# Refining a minibinder against a DUF86 protein

The target was a bacterial DUF86 domain-containing protein.

Target sequence: MYDKDILNLKSALNALNKIINYFSGYDNADGFYHNQRDFNASMMNFIVIGEMVSRLSDGTVDKYKNVDWYKIRGFRNIIAHNYFGIDAEEVWDIIQNHLPELQIELQKMITSKECVSEESSELDRWR

Starting binder sequence: SEAEAEAAVNRAFEVFFRSLGPLDEMDEDERTEALAAAKDYREALEDLMDLGLDDEDDRETAQEMYDSVLLLIELFEEEIEEANQ

This is the structural model for those sequences.
């Protein structure tokens, strides 16, 4: 469960990093949108992020209440609502202006959970 | 044949993408449909990758998409299996 949360957070972060990689080669939203391979790969990774975040335990979500979980879920729902109705400028804005913040938050959560998990194991041994 | 395989990948992805409802609002029938579409997409990717893509960036991206769909298939299968008990 708690180990599963760390794995799910790492998978979400990995997917986010792939989106940033696919995105980094483009100068504007239209160019990105019209490269079907890179754009579809990015959309796949938004789906992965949403799935991983949706599978986090209540304990993790409750511990990190300062994270805007609805905003993160919203990124996935924007792209999953209608393939032909995707707004390329909106996707571009999400990647450019919101994913870097999420990247930082995901890394903080992973680091914090790894430290807590190790500390709990250490305490059990000392008893 | 390469163009045909690329078109098949794009069509399979569109079908998969359209099978997805809003997060947390998909019922079991919708998840079963999404699983089937994900498997079709996986197969289209396998066909494309078997052609031996020349460009290294294309190969890397295809491999990453393949790894992602394998992950999603596994997750969807677990969900359906747990629901069936």

None of these binders was made or assayed; all structures and outcomes are computed predictions.

## Step 1

The binder received glutamine in place of Pro22, isoleucine in place of Leu23, lysine in place of Leu72 and glutamine in place of Glu79. This was predicted to impair binding severely. Ile23 lost leucine's contacts with target Gly50, Ser54 and Asn77. Lys72 gained a salt bridge to target Glu51 but left the target's Met44 and Val48, possibly a poor exchange for hydrophobic packing.

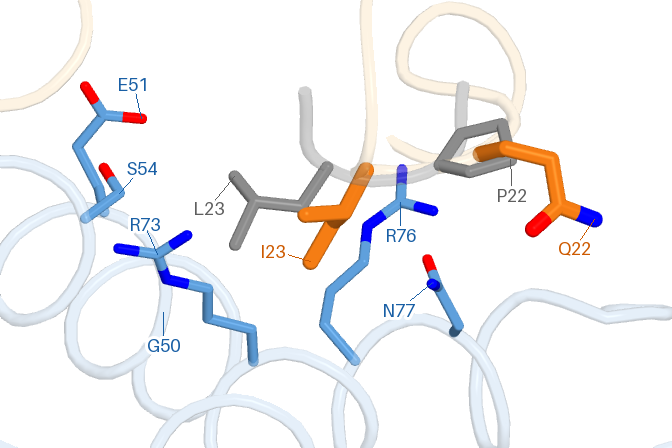
Isoleucine in place of Leu23 and glutamine in place of Pro22 (old side chains gray, new orange), with target Ser54, Arg76 and Asn77 in blue. Throughout, dashed lines are the polar contacts of just the one model drawn; the description keeps to bonds found in a majority of the models.

## Step 2

Arginine in place of Phe17, alanine in place of Pro22, proline in place of Asp24 and serine in place of Glu64 were together predicted to be harmless. Arg17 traded several hydrophobic contacts for hydrogen bonds to the target backbone at Ile79 and Asn82, while Pro24 gave up the salt bridge to target Arg73. Gains and losses may have cancelled, and the parent sequence stayed.

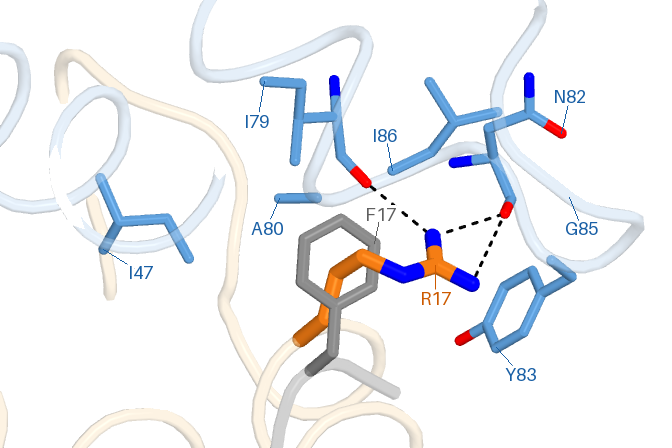
Arginine in place of Phe17, with target Ile79, Asn82 and Tyr83.

## Step 3

With glutamine in place of Phe13, lysine in place of Leu53, methionine in place of Glu64 and tyrosine in place of Leu72, the design was far less likely to bind, by the model. It could not be placed reliably, so no new contacts explain the result. Phe13 and Leu72 had both covered target Met44, which more polar groups may suit poorly.

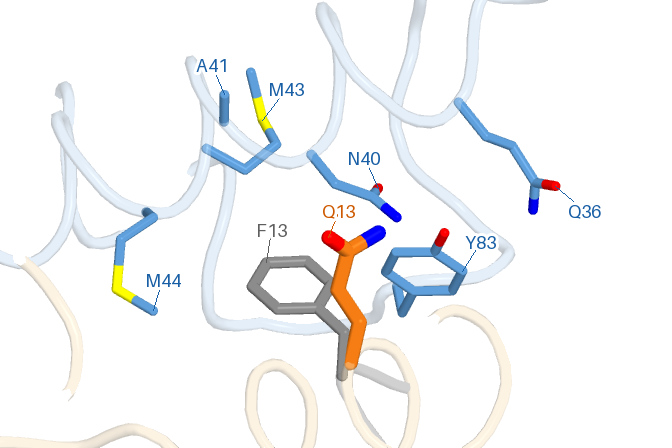
Glutamine in place of Phe13, overlaid on the parent's pose, with target Asn40, Met44 and Tyr83.

## Step 4

Leucine in place of Thr61, tryptophan in place of Glu64 and leucine in place of Ser68 left predicted binding about the same. Leu61 reached target Ala41, Leu68 reached target Asn45 and Val48, and Trp64 hydrogen-bonded to the target's Asn45 instead of its Tyr22. The added bulk brought no evident advantage and was not kept.

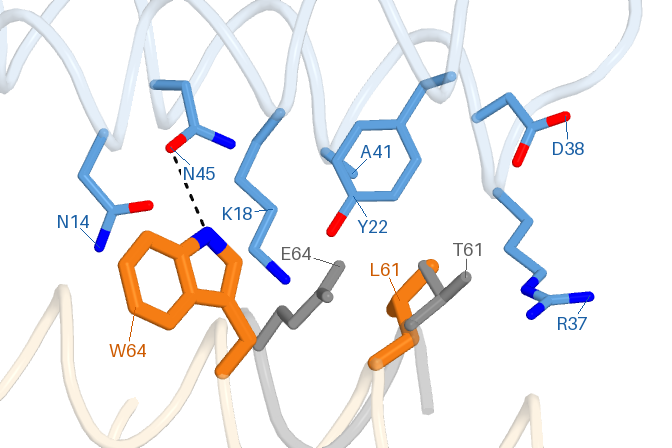
Leucine in place of Thr61 and tryptophan in place of Glu64, with target Tyr22, Ala41 and Asn45.

## Step 5

Arginine in place of Phe13, tyrosine in place of Phe17 and phenylalanine in place of Glu79 were predicted to be very harmful. Arg13 still touched target Asn40 but abandoned the target's Met43, Met44 and Tyr83, a patch probably ill suited to a charge. Phe79 lay against target Arg55 without the former salt bridge.

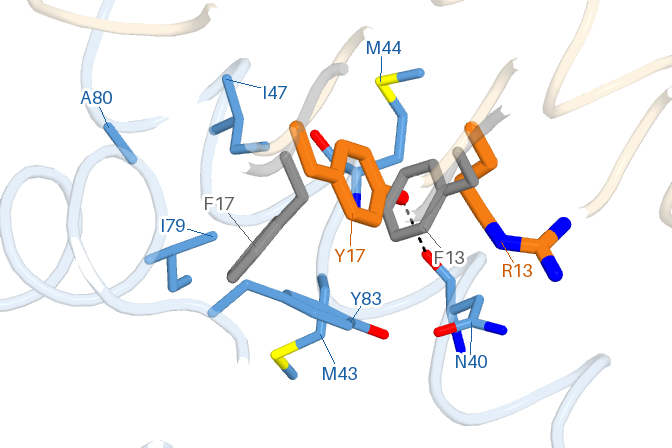
Tyrosine in place of Phe17 and arginine in place of Phe13, with target Asn40, Met44 and Tyr83.

## Step 6

Methionine in place of Phe17, lysine in place of Arg18, and aspartate in place of both Leu23 and Glu79 were predicted to improve binding. All four entered the parent sequence.

Flexible, nonpolar Met17 fitted against target Ile47, Tyr83 and Phe84. Lys18 preserved the contact with target Phe84, and Asp79 the salt bridge to target Arg55. Asp23 lost leucine's packing, but its loop neighbors gained contacts with target Arg76 and His81. The loop may have settled better, though no single replacement can be credited.

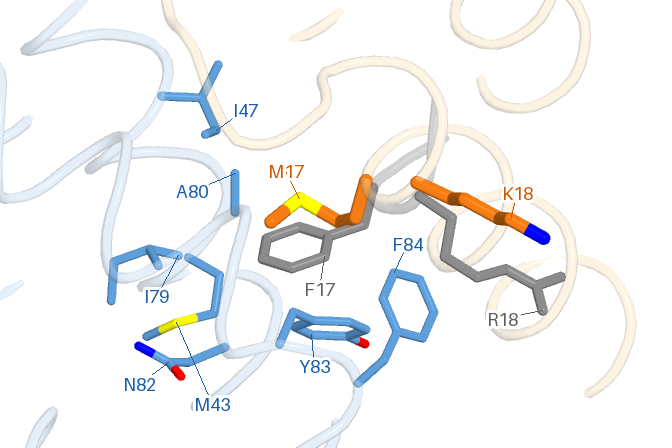
Methionine in place of Phe17 and lysine in place of Arg18, with target Ile47, Tyr83 and Phe84.

## Step 7

With aspartate in place of Glu64, lysine in place of Met65 and asparagine in place of Ser68, the design was more likely to bind, by the model, and became the parent sequence.

Asp64 kept the hydrogen bond to target Tyr22, and both it and Asn68 added bonds to target Asn45. Lys65 lay along target Asn40 and Ala41, as methionine had, and also bonded to the backbone of target Arg37. Farther away, binder residues 17, 18 and 20 gained backbone hydrogen bonds with target His81. Better pairing of polar groups plausibly contributed.

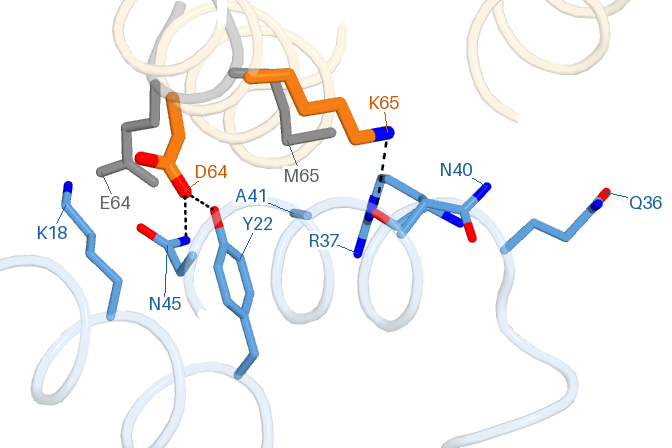
Lysine in place of Met65 and aspartate in place of Glu64, with target Tyr22, Arg37 and Asn45.

## Step 8

Valine in place of Leu20, arginine in place of Lys65, isoleucine in place of Leu71 and tyrosine in place of Leu72 were predicted to impair binding. The shorter Val20 scarcely reached target Ile47 and Ala80, and Arg65 lost the bond to target Arg37. Neither Ile71 nor Tyr72 covered target Val48, suggesting that leucine's shape mattered.

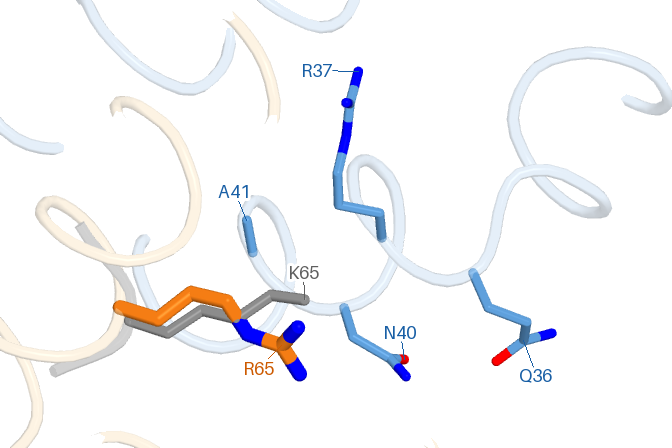
Arginine in place of Lys65, with target Arg37, Asn40 and Ala41.

## Step 9

This step put tryptophan in place of Asp24, tyrosine in place of Asp58, leucine in place of Asn68 and glutamate in place of Asp79. By the model, binding became much less likely. The aromatic rings rested against target Arg73 and Arg37, probably poor substitutes for the aspartates' salt bridges. Leu68 could not hydrogen-bond to target Asn45.

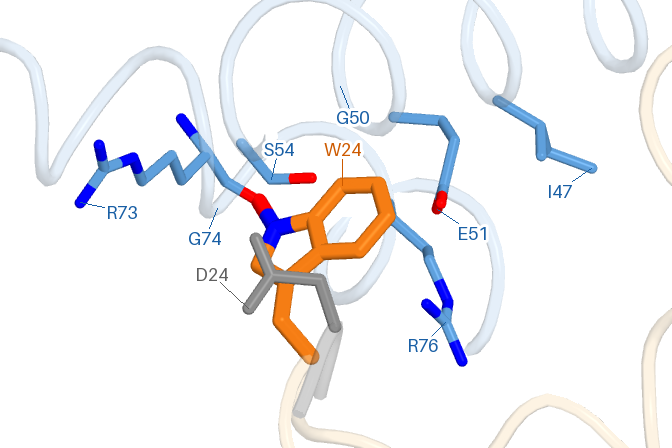
Tryptophan in place of Asp24, with target Gly50, Arg73 and Arg76.

## Step 10

Lysine in place of Phe13, histidine in place of Met17 and glutamate in place of Asp23 were predicted to impair binding greatly. No dependable arrangement of the complex emerged. One possible cause was putting polar groups where Phe13 and Met17 had covered target Met44, Ile47 and Tyr83.

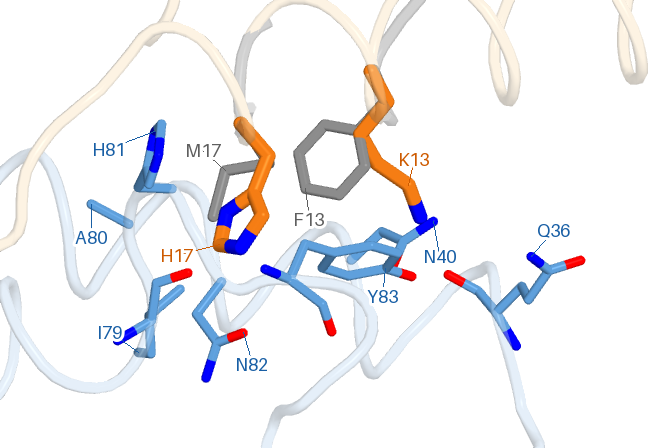
Histidine in place of Met17 and lysine in place of Phe13, overlaid on the parent's pose, with target Asn40, Ile79 and Tyr83.

## Step 11

Isoleucine in place of Phe16, leucine in place of Asp23 and glutamate in place of Asn68 made a combination predicted to be harmful. Ile16 lost hold of target Met44, and Glu68 exchanged the hydrogen bond to target Asn45 for a salt bridge to target Lys18. Leu23 recovered its original packing, apparently without offsetting the losses.

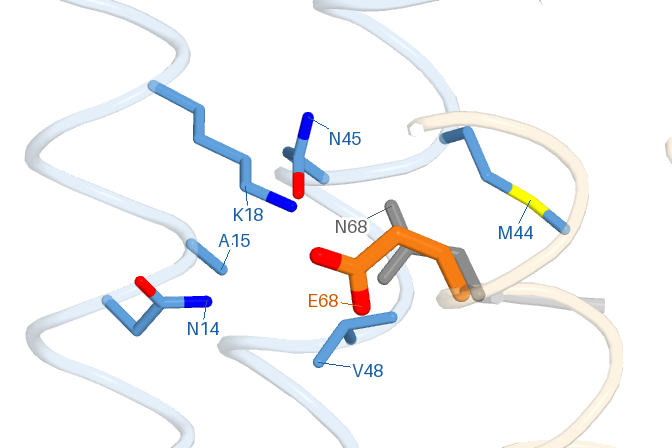
Glutamate in place of Asn68, with target Lys18, Met44 and Asn45.

## Step 12

The binder took glutamine in place of both Asp24 and Thr61, glutamate in place of Asp58 and tyrosine in place of Asp64. It was far less likely to bind, by the model. Both glutamines found new hydrogen bonds, but Gln24 lacked the charge to pair with target Arg73. Hydrogen bonds to target Tyr22 and His81 also disappeared.

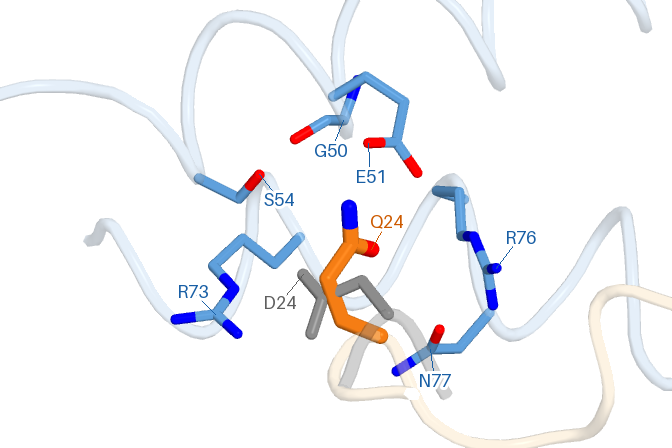
Glutamine in place of Asp24, with target Gly50, Arg73 and Arg76.

## Step 13

Glutamate in place of both Asp24 and Asp79, with leucine in place of Lys65, was predicted to impair binding. Both acids kept their salt bridges, but the longer Glu79 approached target Glu51, which may have repelled it. Leu65 lost lysine's hydrogen bond to the backbone of target Arg37.

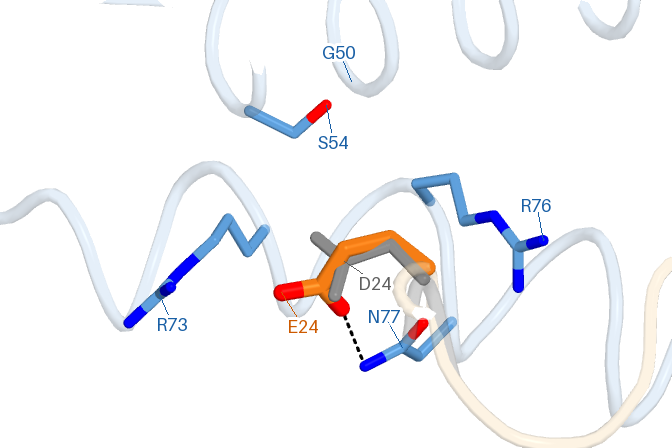
Glutamate in place of Asp24, with target Arg73, Arg76 and Asn77.

## Step 14

Tyrosine in place of Lys18, aspartate in place of Gly21 and isoleucine in place of Tyr41 made binding less likely, by the model. Asp21 and Ile41 kept their predecessors' contacts, while Tyr18 leaned on target Phe84 instead of bonding to target His81. The cost may have been partly indirect, since binder Met17 and Leu20 also lost their bonds to that histidine.

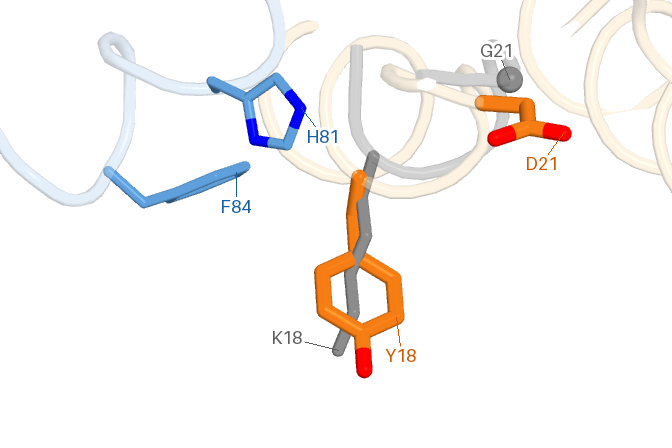
Aspartate in place of Gly21 and tyrosine in place of Lys18, with target His81 and Phe84.

## Step 15

Proline in place of both Leu20 and Tyr41, glutamate in place of Asp57 and glycine in place of Asp58 were predicted to be highly harmful. The binder's position was too uncertain to read contacts. Proline and glycine tend to destabilize helices, so Pro41 and Gly58 may have disturbed the fold.

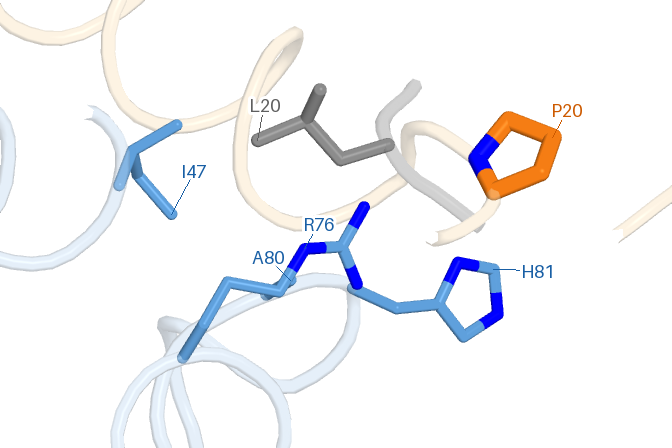
Proline in place of Leu20, overlaid on the parent's pose, with target Ile47, Ala80 and His81.

## Step 16

Next came methionine in place of Leu20 and glutamate in place of both Arg31 and Asp79, a set predicted to impair binding. Met20 shifted from target Ile47 and Ala80 to target Arg76, and Glu79 again neared target Glu51. Removing binder Arg31's positive charge from beside target Arg55 evidently did not compensate.

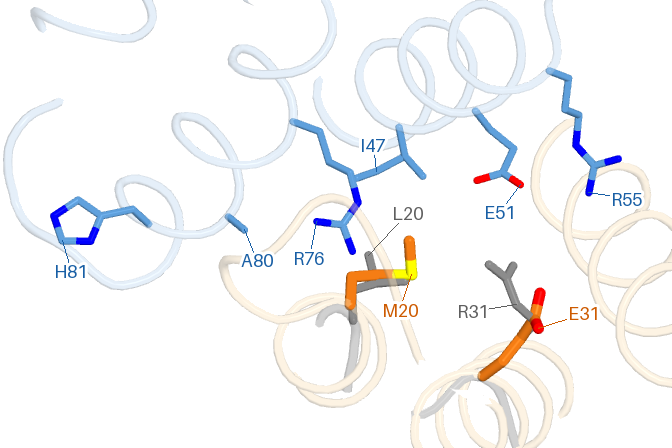
Methionine in place of Leu20 and glutamate in place of Arg31, with target Ile47, Arg55 and Arg76.

## Step 17

With aspartate in place of Asn10, alanine in place of Gly21, asparagine in place of Asp64 and leucine in place of Asn68, the design was less likely to bind, by the model. Ala21 and Asn64 preserved their positions' hydrogen bonds. Asp10 lost its bond to target Gln36 and Leu68 its bond to target Asn45, perhaps contributing to the decline.

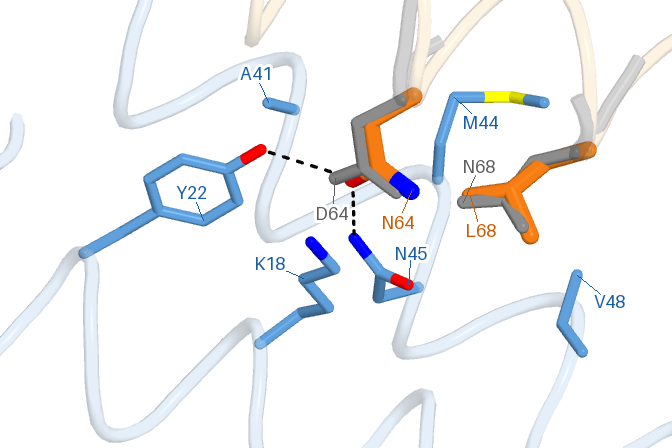
Asparagine in place of Asp64 and leucine in place of Asn68, with target Tyr22, Asn45 and Val48.

## Step 18

Glycine in place of Asp24, glutamate in place of Asp57 and serine in place of Asp79 were predicted to be harmful. Gly24 had no side chain to offer target Arg73, and Ser79 made only a hydrogen bond to target Arg55. Those lost salt bridges may have outweighed Glu57's new one to target Arg37.

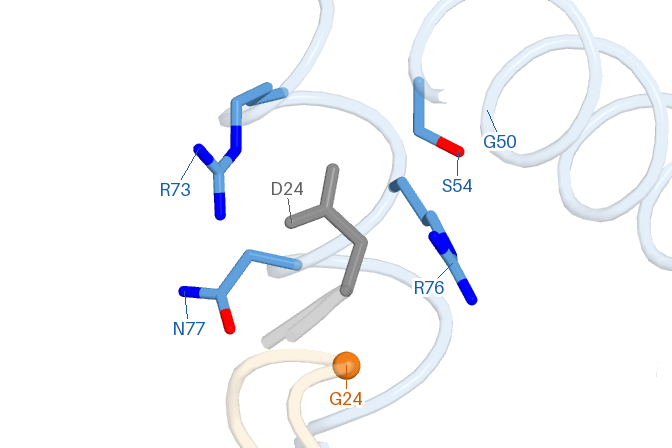
Glycine in place of Asp24, with target Arg73, Arg76 and Asn77.

## Step 19

Histidine in place of Leu20, valine in place of Asp23, tryptophan in place of Tyr41 and valine in place of Leu75 were predicted to impair binding sharply. Trp41 and Val75 kept the same partners, while Val23 moved from target Arg76 to target Glu51. His20 bonded to that arginine but left target Ile47 and Ala80, plausibly a costly loss of nonpolar contact.

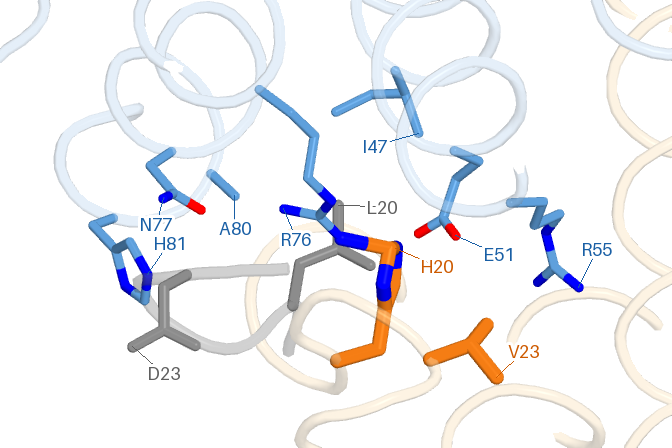
Histidine in place of Leu20 and valine in place of Asp23, with target Ile47, Glu51 and Arg76.

## The resulting binder

The best design came from step 7 and was far more likely to bind than the start, by the model. It carried Met17, Lys18, Asp23 and Asp79 from step 6, plus Asp64, Lys65 and Asn68.

Final sequence: SEAEAEAAVNRAFEVFMKSLGPDDEMDEDERTEALAAAKDYREALEDLMDLGLDDEDDRETAQDKYDNVLLLIELFEEDIEEANQ

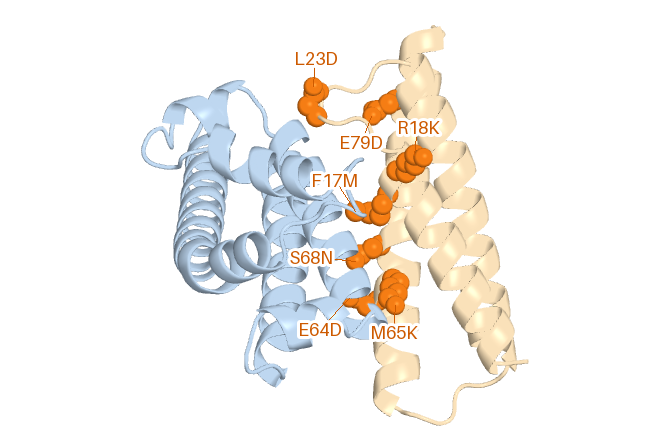
The final complex, with the target pale blue, the binder pale orange and side chains that differ from the start as orange spheres.

## What the predictions favor

Because replacements always came in groups, preferences at single positions are inferences.

The predictions favor nonpolar cover over the target's Met44, Ile47, Val48 and Tyr83, supplied by binder Phe13, Phe16, Met17, Leu20, Leu71 and Leu72. Every set that replaced Phe13, Leu20 or Leu72 fared worse, whereas position 17 was more tolerant.

Around that patch, they favor well-fitted polar groups: binder Asp64 and Asn68 for target Asn45, and binder Lys65 for the backbone of target Arg37. Aspartates at binder positions 24, 58 and 79 suited target Arg73, Arg37 and Arg55, respectively, although an early design tolerated proline at 24.

They disfavor polar side chains at binder position 13, a longer acid at 79 near target Glu51, and helix-breaking residues within helices. Extra bulk alone offered little. They also favor preserving the backbone hydrogen bonds between binder residues 17, 18 and 20 and target His81, which were repeatedly lost in designs predicted to bind less well.